Scientist: The target is a RelE/ParE family toxin of a type II toxin-antitoxin system from Flavobacteriales: MTYNLVILPQAQDEIHKAFEYYQHLSASALTNFDKQLEQVYHNLETNPFYQIRYKHLRAIPFKSFPFLVFFDVDQENYIIYIYSLFHTSQDPSKYPIR

The starting design is an 87-residue minibinder: MTKEEQKEFKEMIVDSLVNKARGSERRYQEALGRDPKAAEEQLTIVKLTLRRARKLIKDARKNYPDVFTEEDLRRLERFVDEVGRRI

A model of the two together, with the target as the first chain:
Amino acid sequence: MTYNLVILPQAQDEIHKAFEYYQHLSASALTNFDKQLEQVYHNLETNPFYQIRYKHLRAIPFKSFPFLVFFDVDQENYIIYIYSLFHTSQDPSKYPIR
Amino acid sequence: MTKEEQKEFKEMIVDSLVNKARGSERRYQEALGRDPKAAEEQLTIVKLTLRRARKLIKDARKNYPDVFTEEDLRRLERFVDEVGRRI
Repeated sequence: MTYNLVILPQAQDEIHKAFEYYQHLSASALTNFDKQLEQVYHNLETNPFYQIRYKHLRAIPFKSFPFLVFFDVDQENYIIYIYSLFHTSQDPSKYPIR
Repeated sequence: MTKEEQKEFKEMIVDSLVNKARGSERRYQEALGRDPKAAEEQLTIVKLTLRRARKLIKDARKNYPDVFTEEDLRRLERFVDEVGRRI
């Protein structure tokens, strides 16, 4: 049983900006970032029931990168809505709103 | 976001990735025969960048069929494939 990932506009913009950042740093940094992003997607598709961390949103951390992915699970329709790629050094007041 | 705004936003991201891939592809070609390490680094960047663009197009086809026509998606795929054929 697998879930369909829907990346919402805020998350898509944040992921794109992170991708560009690591692209400018080095091929190695970009490779590692992309690998972690794909691993997070895979983990969510197979078992998305991570701890609720902010209002109704669950979060999964990157390994070795300072990011959390905030998401919600529509269990009835087998959809995961990815709300944000959040840099963990940011102020918690900037957590996503729904 | 309206359908038109969603379409424009996703097309902008794909276009940005394709333009970045073109830049890295040019640097790859410039490094060939001169600096093998630099060539390999640029090739890696091109491949990852194109892979990401293809994934965004696949997502648009799967999750946004009311937003993107097949003509839209094939046009985006042609831009990606044009760069891919050069490597």

Where do they meet?

Colleague: Binder helices 1 and 2 cover a helical face of the target, from Pro9 to Glu38, and the end of helix 2 reaches a target strand at Asn4 and Leu5. Every structure and binding outcome here comes from computation rather than measurement.

Scientist: How does E11K, in helix 1, change binding?

Colleague: It boosts predicted binding and becomes the current lead. Neither the binder's glutamate nor the lysine replacing it holds a steady target contact, so contacts don't explain the gain.

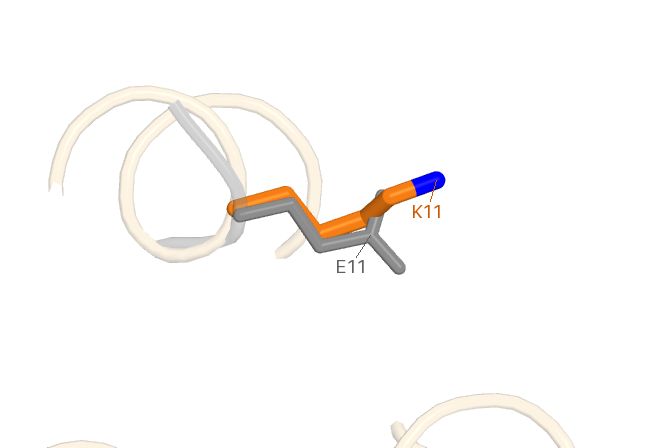
E11K, with no target residue near enough to draw; close-ups show old side chains gray, new ones orange and target residues blue. Here and below, any dashes link polar atoms that lie close in one sampled model; the text follows the consensus of the predictions, so the two can differ.

Scientist: I need a binder at least as good as the current lead. Does T49V with Y64L clear that bar?

Colleague: No, it is predicted to fall far short, with no reliable pose. Binder Thr49, in helix 2, meets target Phe19 and hydrogen-bonds to Gln23, while loop residue Tyr64 grazes target Val6 and Ile7. Valine lacks threonine's hydroxyl, a plausible cost, but either substitution could be responsible.

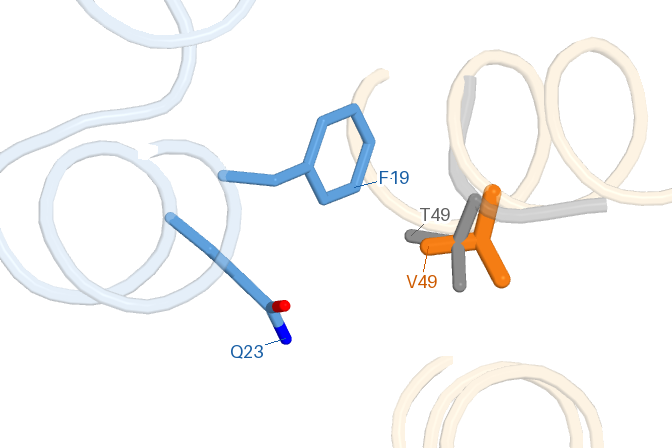
T49V beside target Phe19 and Gln23.

Scientist: Does R52F, in helix 2, make this a weaker binder?

Colleague: Not weaker, just about equivalent in the prediction, so the current lead stays. Arginine lies against target Phe19, and phenylalanine adds Ile15 and His16. Binder Ser16 loses its hydrogen bond to target His16, however, which may offset the wider packing.

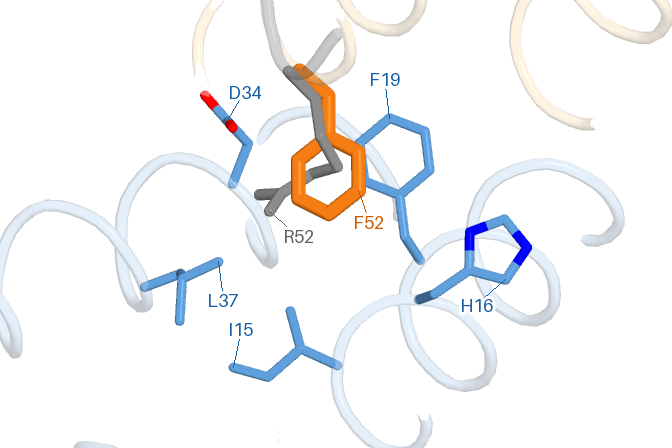
R52F among target Ile15, His16 and Phe19.

Scientist: Judge F9Y in helix 1 with I45L in helix 2: does binding drop?

Colleague: No, predicted binding holds steady, and neither is kept. Binder Phe9 covers target Pro9, Gln12 and Asp13; tyrosine retains only Asp13 but hydrogen-bonds to it. Leucine, similarly hydrophobic to isoleucine, preserves the contacts with target Gln23, Ala27 and Leu30.

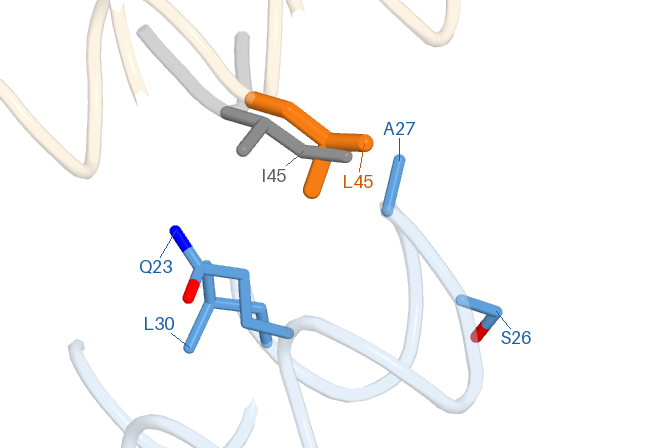
I45L near target Gln23, Ala27 and Leu30.

Scientist: True or false: Q6E in helix 1 with R52K weakens binding.

Colleague: True, it is predicted to be far weaker, without a dependable pose. In the current lead, binder Gln6 rests on target Pro9 and Arg52 on Phe19. Arginine and phenylalanine both offer flat groups that might suit Phe19 better than lysine, though the new glutamate could equally be the problem.

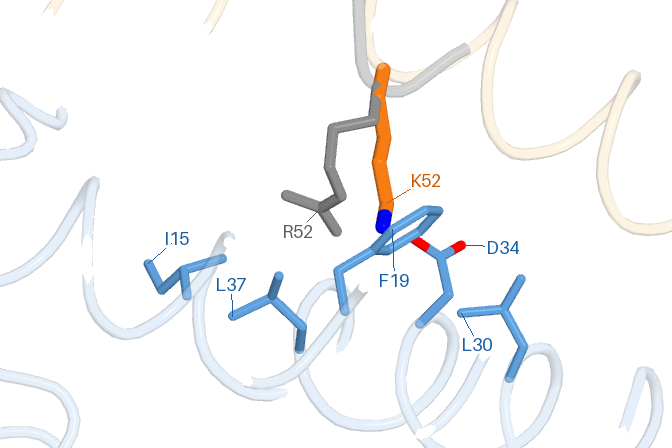
R52K laid onto the earlier pose, near target Ile15 and Phe19.

Scientist: What do F9M and R51Q together do to binding?

Colleague: They erode it badly in the prediction. Methionine keeps target Pro9 and Asp13 but loses Gln12. In helix 2, binder Arg51 forms a salt bridge with target Asp34, which neutral glutamine only brushes. Binder Leu17 and Thr49 also leave target Phe19, so the lost charge pair is just one suspect.

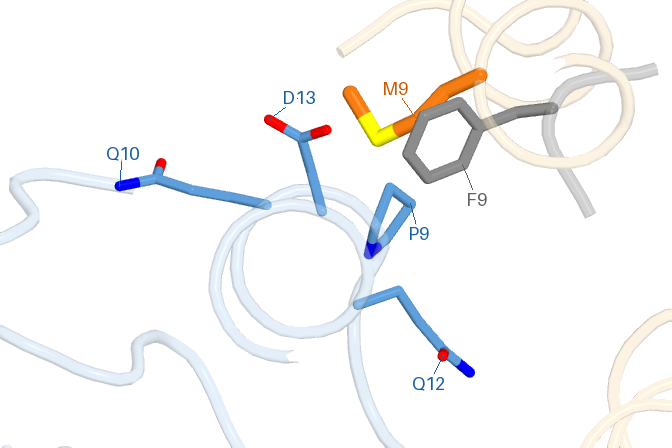
F9M beside target Pro9, Gln12 and Asp13.

Scientist: Does I13V in helix 1 with K55R in helix 2 measure up to the current lead?

Colleague: No, its predicted binding falls short. Binder Ile13 touches target Gln12 and His16, whereas the shorter valine has no steady contact. Arginine retains lysine's salt bridge to target Glu38 and adds Glu45 and Tyr41. Binder Leu17 loses target His16 and Phe19, so looser packing along helix 1 may outweigh those gains.

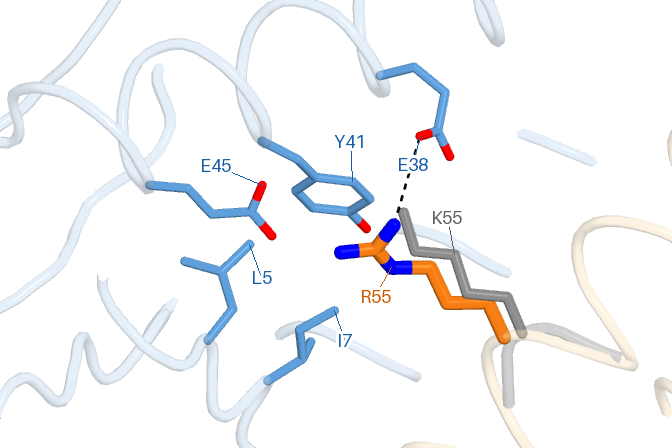
K55R near target Glu38, Tyr41 and Glu45.

Scientist: Might F9K with S24F, both in helix 1, make a weaker binder?

Colleague: Not weaker; it is predicted to be stronger, and becomes the current lead. Binder Lys9 keeps the contact with target Pro9 and pairs its positive charge with Asp13. Where Ser24 only skims target Gln23, the larger phenylalanine lies against Gln23 and His24. Either or both could supply the gain.

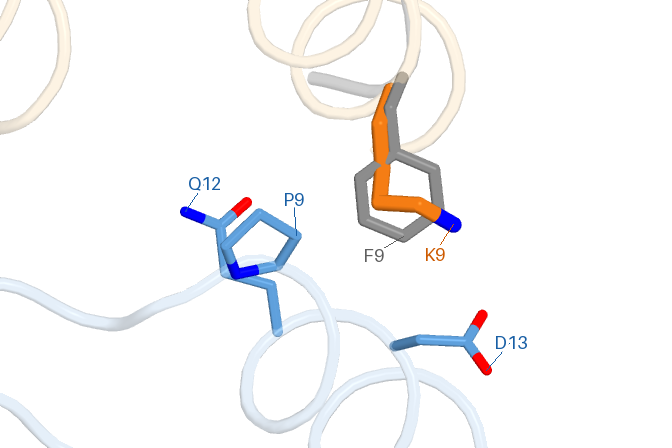
F9K beside target Pro9, Gln12 and Asp13.

Scientist: Judge K55E with D59N, both in helix 2: does binding drop?

Colleague: No, modelled binding holds steady, and the current lead is unchanged. Glutamate loses lysine's salt bridge to target Glu38, but binder Arg52 picks up that partner. Asn59 hydrogen-bonds to the backbone of target Leu5, which aspartate hardly reaches. These new links may compensate.

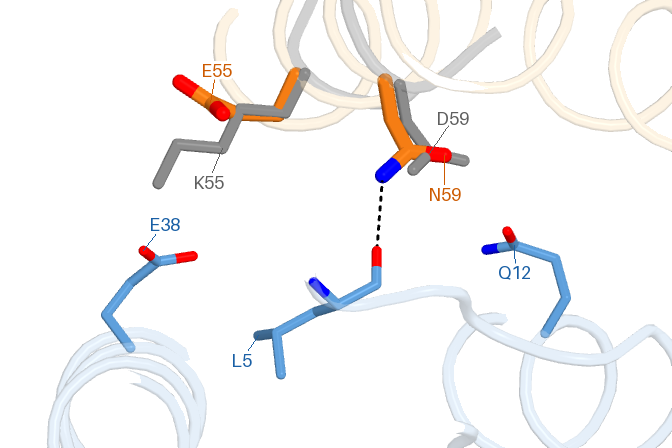
D59N and K55E with target Leu5, Gln12 and Glu38.

Scientist: True or false: I13T with D59P makes a weaker binder.

Colleague: True, predicted binding is far weaker, and the pose is unresolved. Threonine shrinks the hydrophobic side chain facing target Gln12 and His16. Proline, replacing the aspartate near target Leu5, lacks a backbone NH and could distort helix 2. This trial cannot separate the two effects.

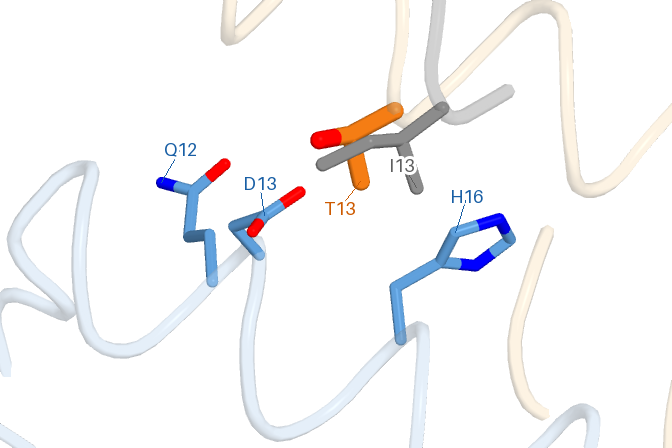
I13T laid onto the earlier pose, near target Gln12, Asp13 and His16.

Scientist: How does K20R in helix 1 with L48N in helix 2 change binding?

Colleague: It sharply erodes predicted binding, and the pose changes. Binder Leu48 lies against target Leu30, Thr31 and Asp34, while polar asparagine finds no steady partner. Binder position 20 leaves target Gln23 and His24 for Ile7, Tyr41 and Glu45. Losing a hydrophobic anchor might explain the move, but arginine may contribute.

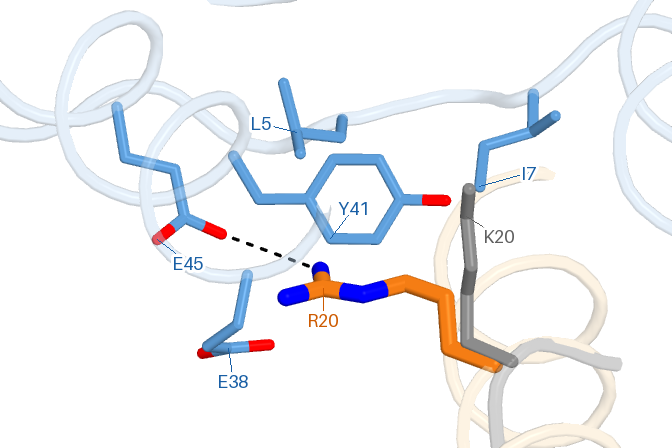
K20R with the old binder laid onto the new pose, near target Ile7, Tyr41 and Glu45.

Scientist: Does R52F clear the bar set by the current lead, now carrying Lys9 and Phe24?

Colleague: Yes, it roughly matches it in the prediction, without replacing it. The ring again extends from target Phe19 to Ile15 and His16, while binder Ile13 loses target Gln12. This position apparently needs no positive charge, yet broader contact brings no clear benefit.

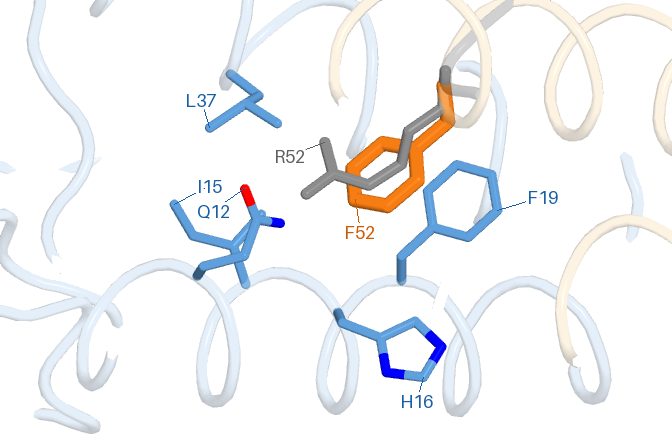
R52F near target Gln12, Ile15, His16 and Phe19.

Scientist: Would R75E, in helix 3, weaken the binder?

Colleague: No, the predictions are about equivalent, and it isn't kept. Neither side chain steadily contacts the target, which probably explains why the charge reversal is tolerated.

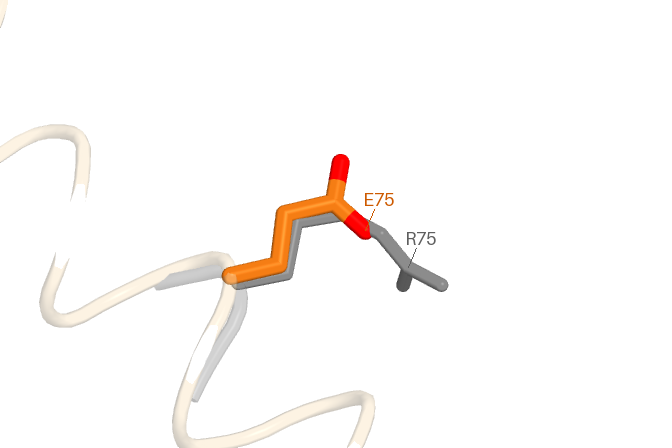
R75E, with no target residue close enough to draw.

Scientist: Judge K10R, in helix 1: does binding drop?

Colleague: No, expected binding holds steady, so the current lead remains. Lysine grazes target Gln12, and arginine, with the same charge, grazes Ile7 as well. Such glancing contacts seem to add little.

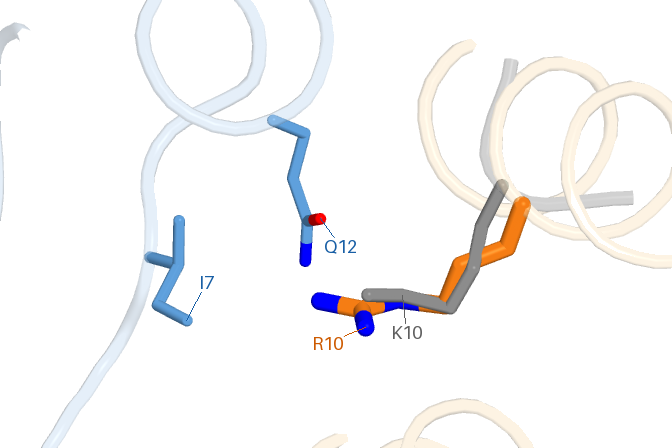
K10R near target Ile7 and Gln12.

Scientist: True or false: M1F in the opening loop with S16R in helix 1 weakens binding.

Colleague: True, it is predicted to be much weaker. Binder Met1 sits against target Pro9; phenylalanine merely brushes Gln10. Arginine trades serine's hydrogen bonds to target His16 and Glu20 for a salt bridge with Asp13. Binder Leu17 loses target Phe19, and Lys20 loses Gln23 and His24. Arginine's bulk may unseat the helix, though it isn't tested alone.

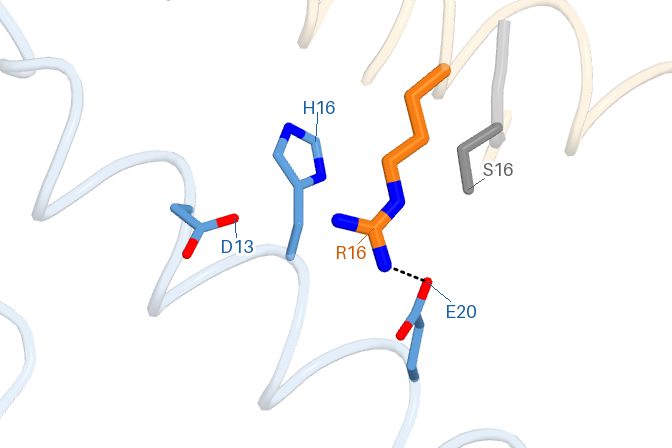
S16R among target Asp13, His16 and Glu20.

Scientist: What does K20M with A60L, in helix 2, do to binding?

Colleague: It erodes predicted binding. Methionine touches target Glu20 and Gln23 but cannot reproduce lysine's hydrogen bond to His24, and binder Ser16 loses its bond to target Glu20. Neither alanine nor leucine at binder position 60 has a steady target contact. The lost polar links are a possible cause.

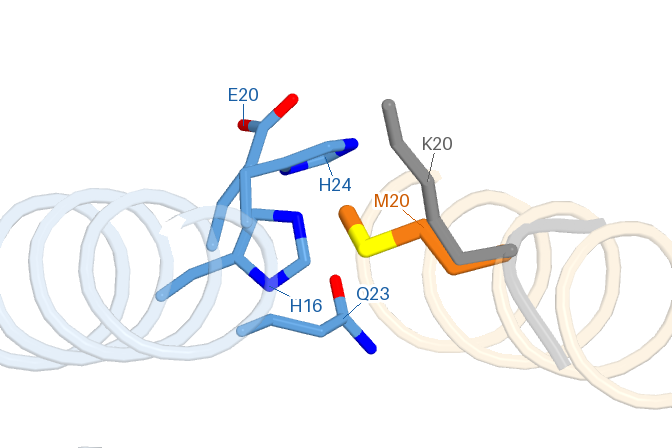
K20M near target Glu20, Gln23 and His24.

Scientist: Is K10F with D59H at least as good as the current lead?

Colleague: Yes, it surpasses it in predicted binding and becomes the current lead. Binder Phe10 has no steady target contact. His59, replacing a scarcely engaged aspartate, hydrogen-bonds to the backbone of target Leu5 and Ile7 and nestles against Val6 and Ile7. Binder Asn63 and Tyr64 also gain target Val6. A better grip on the strand is the likely reason, although the substitutions aren't separated.

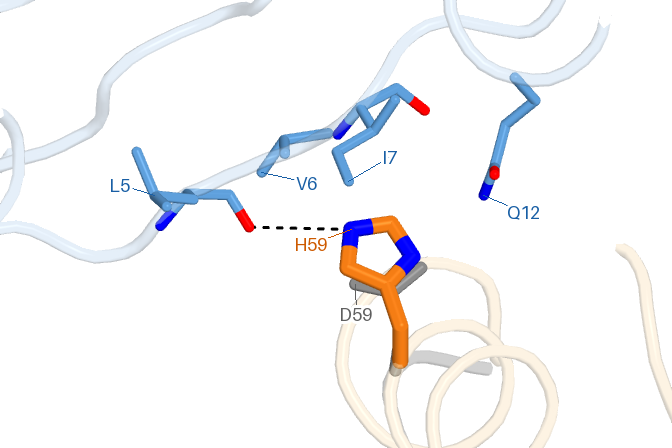
D59H beside target Leu5, Val6 and Ile7.

Scientist: Does K20A with A60Y make it a weaker binder?

Colleague: Not weaker, just about equivalent as modelled, and neither is kept. Alanine gives up target His24 and only skims Gln23, while binder Tyr60 gains packing and a hydrogen bond with target Gln12. That may balance the loss, so Lys20 appears replaceable in this setting.

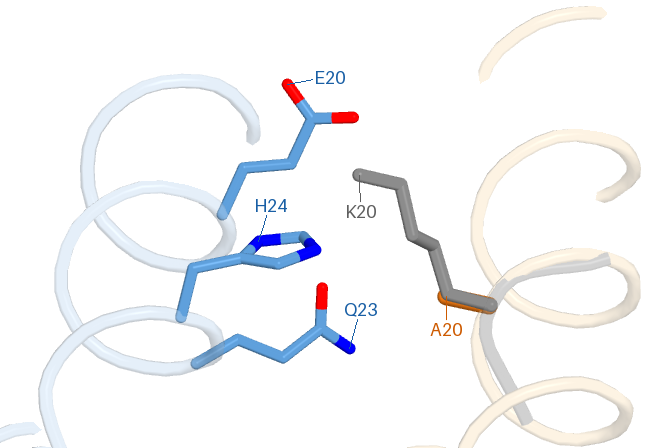
K20A near target Glu20, Gln23 and His24.

Scientist: Which design comes out best overall?

Colleague: The one carrying E11K, F9K, S24F, K10F and D59H, with a confidently modelled interface and far better predicted binding than the start: MTKEEQKEKFKMIVDSLVNKARGFERRYQEALGRDPKAAEEQLTIVKLTLRRARKLIKHARKNYPDVFTEEDLRRLERFVDEVGRRI

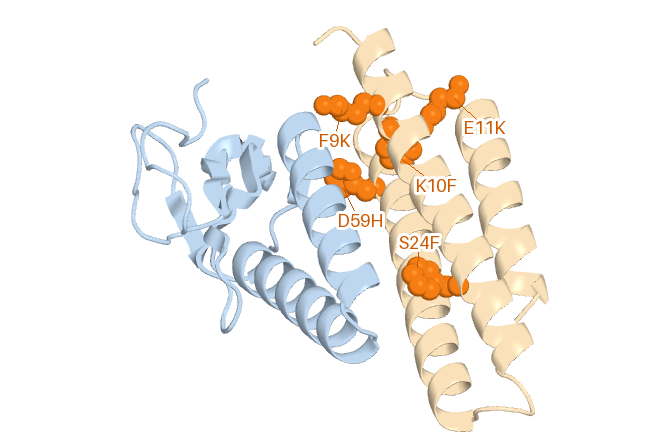
The final complex, with the target pale blue, the binder pale orange and side chains that differ from the start as orange spheres.

Scientist: So what does this target want from a binder?

Colleague: The predictions favor hydrophobic side chains at binder positions 13 and 17, against target His16 and Phe19, and at 45 and 48, around target Leu30. Small hydroxyl-bearing residues fit at binder 16 and 49, bonding to target Glu20 and Gln23, and arginine or phenylalanine at 52 covers target Phe19. Binder Lys9, Arg51 and Lys55 suit target Asp13, Asp34 and Glu38, though Lys55 can go when other links form. At the edges, the best design sets Phe24 against target Gln23 and His24, and His59, Asn63 and Tyr64 along the target's strand, bonding to its backbone.

The predictions argue against shrinking binder Ile13, enlarging Ser16, making Leu48 polar, removing Thr49's hydroxyl, neutralizing Arg51 or putting proline in helix 2. Each of those warnings comes from paired substitutions, so each is tentative.